Editing a minibinder against a fungal serine hydrolase domain

A phenylalanine on a target strand, lying against the binder's second helix, is the landmark of this site. The target is a serine hydrolase domain-containing protein from the Hyaloscypha hepaticicola/Rhizoscyphus ericae species complex, and the binder has 63 residues. All structures and outcomes here are computational predictions and may not reflect real binding.

Target sequence: MSKSKILCLHGAYTSGEIFRLQLGQLVTRLEKEQNLELHFLDGLVETECQEDMRSMFRGPYYSWCSMLSDNKLVDYESAKQALDFVLDIIVEDGPFDGIMGFSQGAALALALLLRYATDHPLDPAYTICKFAIFFSCVGINEEQNQWDNGNLLSIPSLHVFDKNDSMVSNSLGLER

Starting binder: MKEFVIVFQGPPDPDDPDRARRILQFIIDYAKDHIEEFLLLFFGLDGDDDDDRDFTIHFEVRR

This is the structural model for those sequences.
């Protein structure tokens, strides 16, 4: 039986290789015990690393989208290009059974699935992929509960997030 | 508070109806067994708050 394929999208200022290393033994377990083939894709925009990452992970480093002047807003045209790019990879290298993303990569994956469903309302829900995994998905919708984004999808999904969007009040986003 | 929310909805995978449940549950089980490493990896280096760490797993089935 052929392996299930999962497309993996890293967080901003990191890389496919860094995402694979971040997942560590989970990657090995998924590949061996669940018979999965994980495909780690690099973003379109080469960047510098965030301050803490350089001591832990070697470059090169990427983001999916360009940022506007203060690094707080995503350049819309850049985001559209990133969505088109990932869709092209799915068409060229697919089919993929799942998509998995971290932070900016999770937001990109969610945006891709929502845009596709909007643009192709007659296609089956599983046309792009059959399940999705979102780690720390922020930035698309600053809602109180990130799991509400899963309600917008018509495929199974796992959402792992911190309910608190303030780093100061909850060292890792934990509430007190 | 960290949350692991699994949402099952939409038509079953015609080739393997249990695929999503099996894989998503495997990841949850892995996270439970390696919770400190998992939290550090995805939520930063905030090991200072080990005693304040909370997480919840929500299971939700949609039609």
């Amino acid at each position: 039986m052929s392996k299930s394929k999962i497309l993996c999208l890293h967080g901003a200022y990191t890389s496919g290789e860094i995402f694979r290393l971040q997942l560590g033994q989970l990657v090995t377990r998924l590949e061996k015990e669940q018979n999965l083939e994980l495909h780690f894709l690099d973003g379109l925009v080469e960047t510098e690393c965030q301050e803490d990452m350089r001591s832990m992970f070697r470059g090169p480093y990427y983001s999916w989208c360009s940022m506007l002047s203060d690094n707080k807003l995503v350049d819309y045209e850049s985001a559209k290009q990133a969505l088109d790019f990932v869709l092209d990879i799915i068409v060229e290298d697919g089919p993929f059974d799942g998509i998995m993303g971290f932070s900016q990569g999770a937001a990109l994956a969610l945006a891709l699935l929502l845009r596709y469903a909007t643009d192709h309302p007659l296609d089956p829900a599983y046309t792009i992929c059959k399940f999705a995994i979102f780690f720390s998905c922020v930035g698309i919708n600053e809602e109180q509960n990130q799991w509400d984004n899963g309600n917008l999808l018509s495929i199974p999904s796992l959402h792992v997030f911190d309910k608190n969007d303030s780093m100061v009040s909850n060292s890792l986003g934990l509430e007190r | 508070m960290k949350e692991f929310v699994i949402v099952f909805q939409g038509p079953p995978d015609p080739d393997d109806p249990d695929r999503a449940r099996r894989i998503l549950q495997f990841i949850i089980d892995y996270a439970k067994d390696h919770i400190e490493e998992f939290l550090l990896l995805f939520f930063g280096l905030d090991g200072d708050d080990d005693d304040d760490r909370d997480f919840t797993i929500h299971f939700e089935v949609r039609r």

Each candidate adds its edits to the best design so far and is compared with it.

1. Against the starting design, p.Gln9Asn/p.Tyr30Phe/p.Arg53Asp is predicted to be equivalent. Binder Asn9 keeps its hydrogen bonds to the backbone of target Gly150 and Leu153. Binder Phe30, lacking a hydroxyl, loses a bond to the backbone of target Leu26 but adds packing on Arg29. Position 53 makes no lasting contact either way. The edits are dropped.

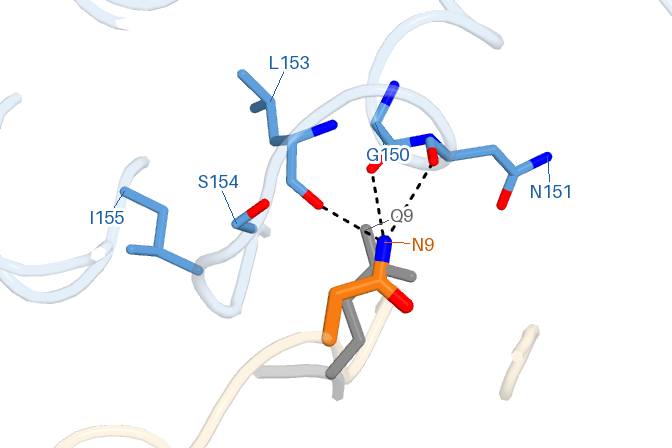
Edit p.Gln9Asn near target Gly150 and Leu153, with the old side chain gray, the new one orange and target residues blue. These views use one predicted model apiece and draw its polar contacts as dashes; the text counts only contacts that most of the models share.

2. What p.Met1Trp/p.Phe38Arg/p.Glu60His does, in the prediction, is sharply reduce binding. No reliable pose emerges. Binder Phe38 previously rested on the landmark, target Phe135, so a charge may suit that greasy spot poorly, though the other edits could contribute.

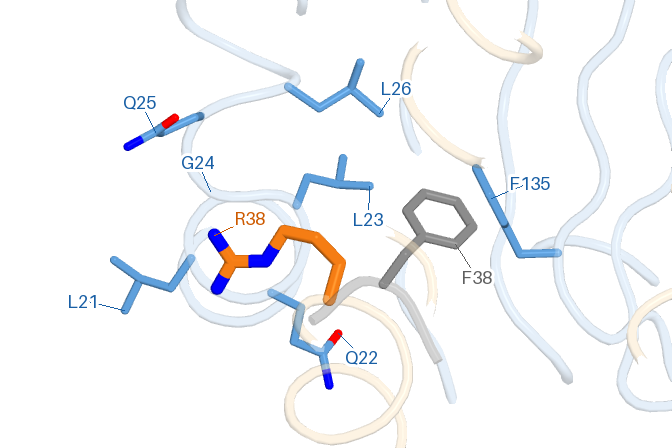
Edit p.Phe38Arg with target Gln22, Leu23 and Phe135.

3. Flag on p.Tyr30Phe/p.Phe43Asp: a predicted affinity loss. Binder Phe30 behaves as in candidate 1, which points suspicion at Asp43. The old ring packed on target Val160, Phe161 and Asp162, whereas the small, charged replacement holds none of them, and the pose moves.

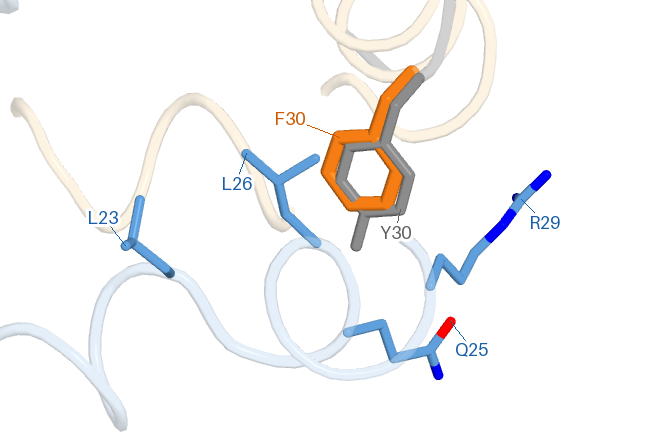
Edit p.Tyr30Phe with target Gln25, Leu26 and Arg29.

4. Summary for p.Glu3Trp/p.Ile27Trp/p.Glu60Leu: a large predicted setback. The model cannot place the binder with confidence. Its Glu3 had a salt bridge to target Lys163, and its Ile27, in the first helix, fitted against target Ile133 and Leu158. Tryptophan may be too bulky there, but no edit is tested alone.

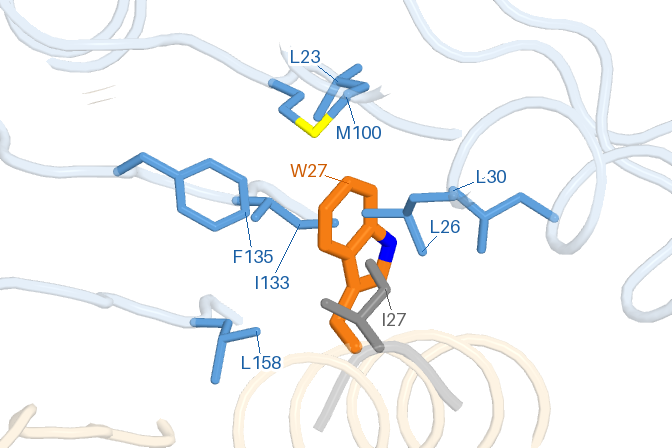
Edit p.Ile27Trp with target Leu26, Ile133 and Leu158.

5. The p.Pro11Ile/p.Tyr30Ser/p.Arg62Leu variant looks, in the model, like a worse binder than the best design so far. Binder Ser30 only grazes target Leu26 and Arg29, probably too short to replace a ring. The other edits give up packing on target Tyr126 and a hydrogen bond to Asn151, and the pose shifts. The starting design still stands.

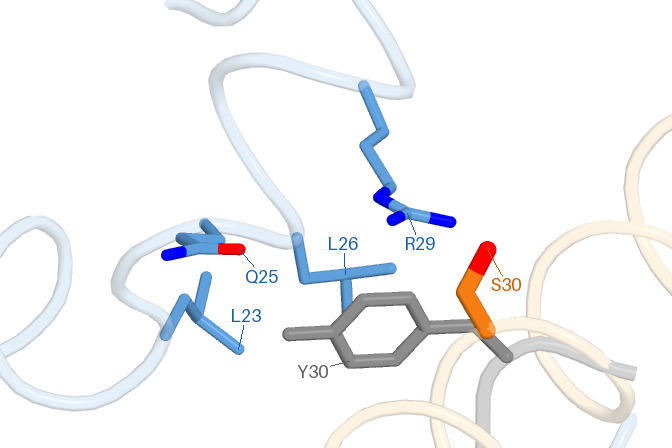
Edit p.Tyr30Ser with target Gln25, Leu26 and Arg29.

6. Against the best design so far, p.Asp16Glu/p.Tyr30Phe/p.Leu41Ile is predicted to be better. Binder Leu41 packed on target Gln22 and Leu23; Ile41 also reaches Phe102 and Phe135 and adds a backbone hydrogen bond to Gln22. This fuller nonpolar fit may help, but the pose also shifts, changing how the binder's first strand pairs with the target. Binder Phe30 again adds target Arg29, while position 16 stays out of contact. All three edits carry forward.

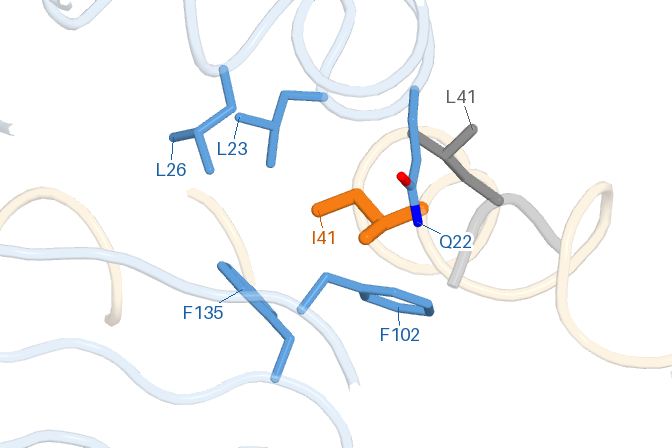
Edit p.Leu41Ile with target Gln22, Leu23, Phe102 and Phe135.

7. What p.Phe4Leu/p.Pro11Ile/p.Phe42Tyr is expected to do is boost binding. Binder Phe42 packed on target Phe102, Phe135 and Val160. Tyr42 leaves the two rings and hydrogen-bonds to target Ser136 and the backbone of Asp162, suggesting that a hydroxyl suits this polar rim. Binder Leu4 trades target Asp162 for Val160, and Ile11 makes no stable contact. The three are kept and share the credit.

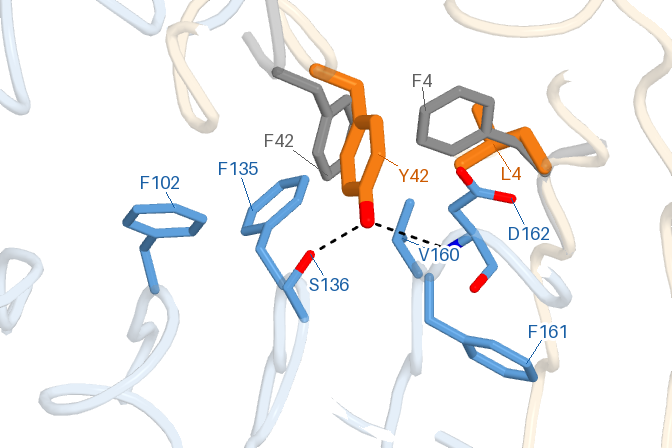
Edits p.Phe42Tyr and p.Phe4Leu with target Ser136, Val160, Phe161 and Asp162.

8. Flag on p.Phe8Leu/p.Gln9Asn/p.Pro14Asp: no real change in predicted affinity. Binder Leu8 packs on target Leu158, which the old ring only brushed. Binder Asn9 keeps the backbone pairing with target Ser157 and adds hydrogen bonds to Gly150 and Asn151, while position 14 stays clear of the target. The extra contacts bring no evident benefit, and the edits are dropped.

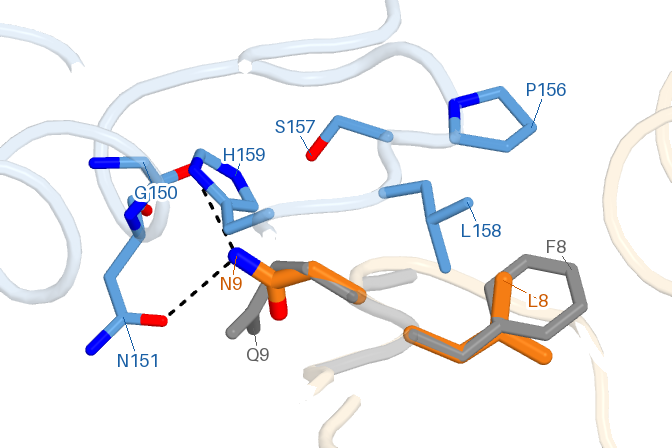
Edits p.Gln9Asn and p.Phe8Leu with target Gly150, Asn151, Ser157 and Leu158.

9. Summary for p.Lys2Leu/p.Pro14Asp: a predicted improvement. Binder Lys2 by now scarcely reaches target Asp162, whereas Leu2 packs on it, so close fit may matter more here than opposite charge. Binder Asp14 again touches nothing steadily, though an indirect effect is possible. Elsewhere, binder Phe30 regains target Gln25. Both edits carry forward.

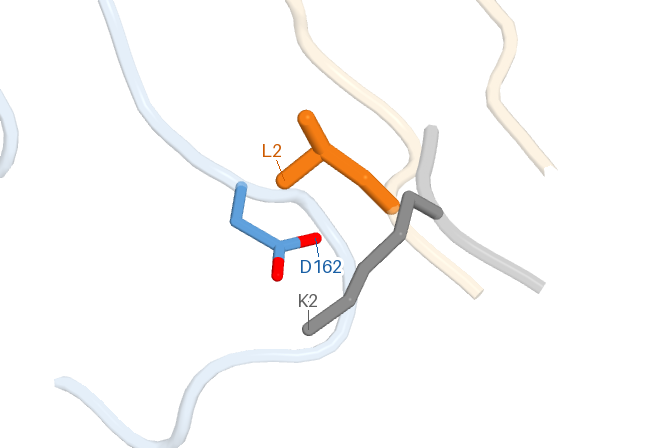
Edit p.Lys2Leu with target Asp162.

10. The p.Met1Leu/p.Ile6Pro/p.Leu40Val variant looks, by prediction, like a far worse binder. Binder Ile6 packed on target Leu158 and Val160, and Pro6 holds neither. Proline lacks a backbone amide hydrogen and probably distorts the strand. The pose moves, binder residues 1 and 3 lose their backbone bonds to the target, and position 40 loses a faint contact with target Gln22.

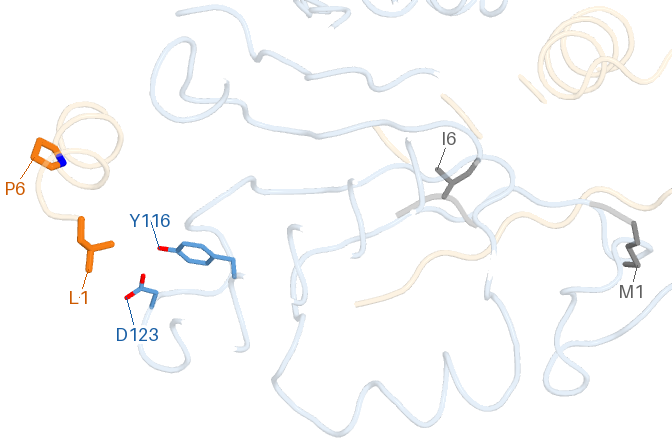
Edits p.Met1Leu and p.Ile6Pro with target Tyr116 and Asp123, the old binder laid onto the new pose.

11. Against the best design so far, p.Gln9Asn/p.His34Glu/p.Gly44Ser is predicted to be equivalent. Binder Glu34 replaces a hydrogen bond to target Arg29 with a salt bridge, Ser44 reaches target Gln22, and Asn9 adds bonds to target Ser157 and His159. Losses may offset these gains, including binder Phe38's contact with target Phe135. Nothing is kept.

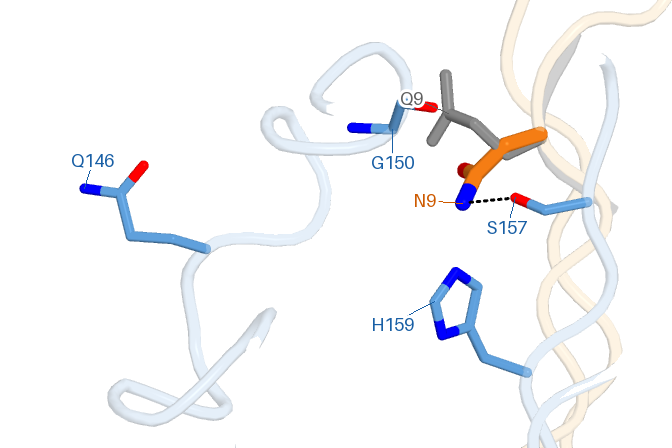
Edit p.Gln9Asn with target Gly150, Ser157 and His159.

12. What p.Glu3Tyr/p.Phe30Val does, in the model, is reduce binding. Binder Tyr3 keeps its backbone bonds but packs on target Lys163 instead of Asn164. Binder Val30 loses target Gln25, and binder Ile41 lets go of Gln22. Together with candidate 5, this suggests that position 30 needs a ring's reach.

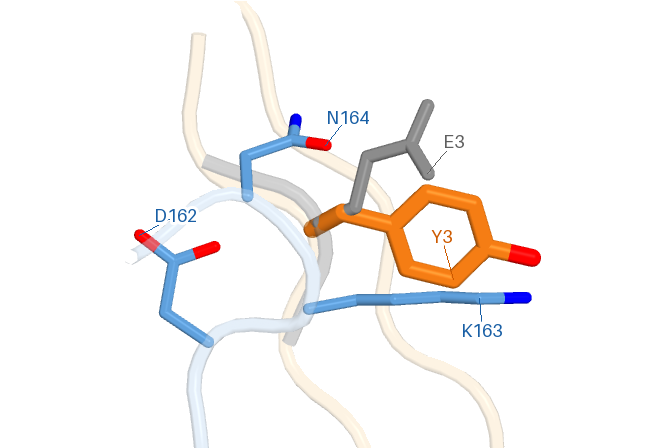
Edit p.Glu3Tyr with target Asp162, Lys163 and Asn164.

13. Flag on p.Glu3Asn/p.Gln9Asn: predicted affinity stays about the same. Binder Asn3 retains backbone bonds to target Asp162 and Lys163 and adds a hydrogen bond to Asn164, while Asn9 still pairs with target Ser157. Both positions seem to work largely through their backbones, and neither edit is adopted.

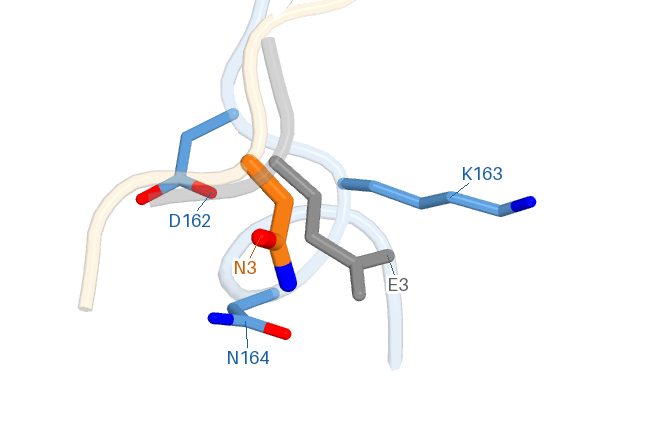
Edit p.Glu3Asn with target Asp162, Lys163 and Asn164.

14. Summary for p.Met1Lys/p.Val5Ile/p.Ala20Val: a predicted setback. The edited positions keep their contacts, including binder residue 5's with target Phe161 and Lys163, and binder Val20 adds target Pro156. Nearby, binder Arg21 and Leu24 lose target Pro156 and Ser157, respectively. Crowding is possible, but the contacts give no clear explanation.

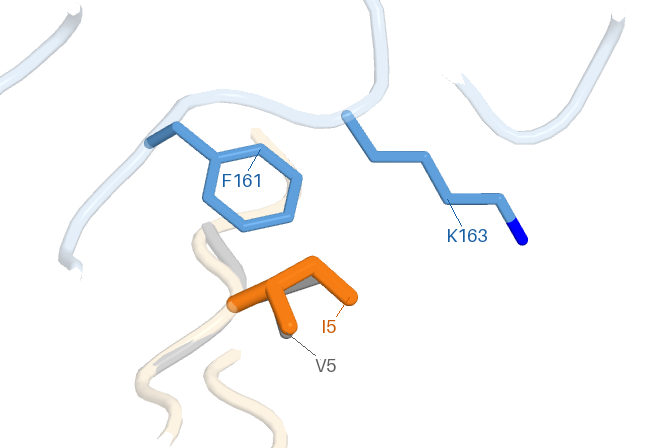
Edit p.Val5Ile with target Phe161 and Lys163.

15. The p.Phe8Trp/p.Leu24Asn/p.Phe30Ala variant looks like a far worse binder in the prediction. No dependable pose is found. Binder Leu24 sat against target Phe131, Ile133 and Pro156, a nonpolar patch that probably suits asparagine poorly. The candidate also removes the ring at 30 and enlarges the one at 8, so the cause is unresolved.

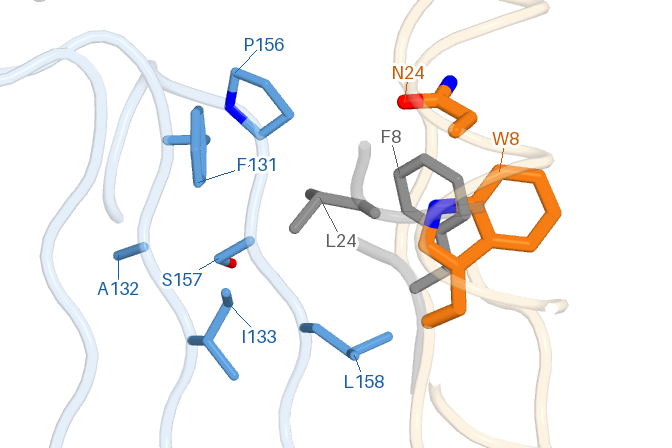
Edits p.Leu24Asn and p.Phe8Trp with target Phe131, Ile133 and Pro156, the variant laid onto the earlier design's pose.

16. Against the best design so far, p.Met1Leu/p.Leu4Tyr is predicted to be far worse. Binder Leu4 packed on target Val160, Phe161 and Asp162, but Tyr4 keeps only Asp162. Binder Leu1 loses the backbone bond to target Asn164, and binder residues 2 and 3 also lose contacts. The strand's tip seems to loosen, and either edit could be responsible.

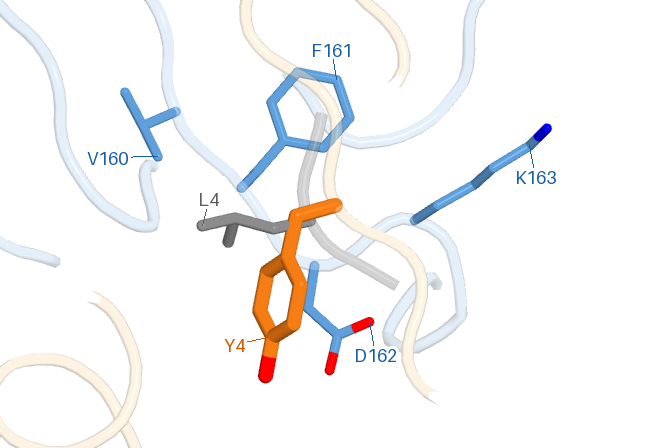
Edit p.Leu4Tyr with target Val160, Phe161 and Asp162.

The best design overall is candidate 9, which includes the edits of candidates 6 and 7. It is predicted to bind far better than the start, with a confidently modelled interface.

Final binder: MLELVIVFQGIPDDDEPDRARRILQFIIDFAKDHIEEFLLIYFGLDGDDDDDRDFTIHFEVRR

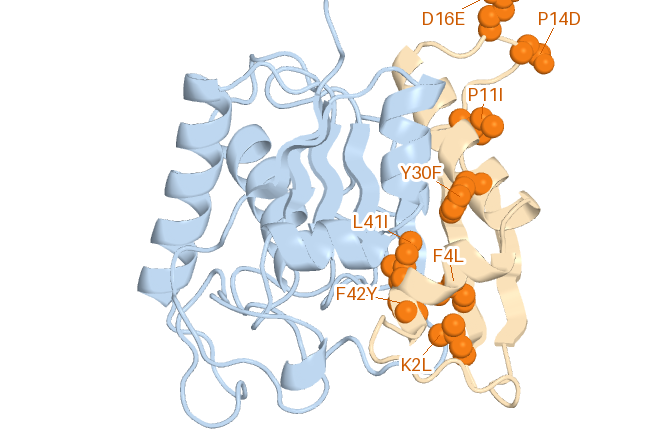
The final complex, with the target pale blue, the binder pale orange and side chains that differ from the start as orange spheres.

The predictions favor a binder strand whose residues 3, 5, 7 and 9 pair through their backbones with target Lys163, Phe161, His159 and Ser157. Between them, the favored design has aliphatic side chains at 2, 4 and 6, while positions 3 and 9 tolerate asparagine.

In the binder's first helix, the predictions favor nonpolar Leu24 and Ile27 against target Ile133 and its neighbors, and a ring at 30 against target Gln25, Leu26 and Arg29. In the second, they favor Phe38 and Ile41 on target Phe135, with Tyr42 offering a hydroxyl to target Ser136.

Because the edits came in groups, the warnings are inferences. The predictions argue against proline in the pairing strand, tyrosine at 4 combined with leucine at 1, tryptophan at 27, small side chains at 30, and polar or charged replacements at 24, 38 and 43.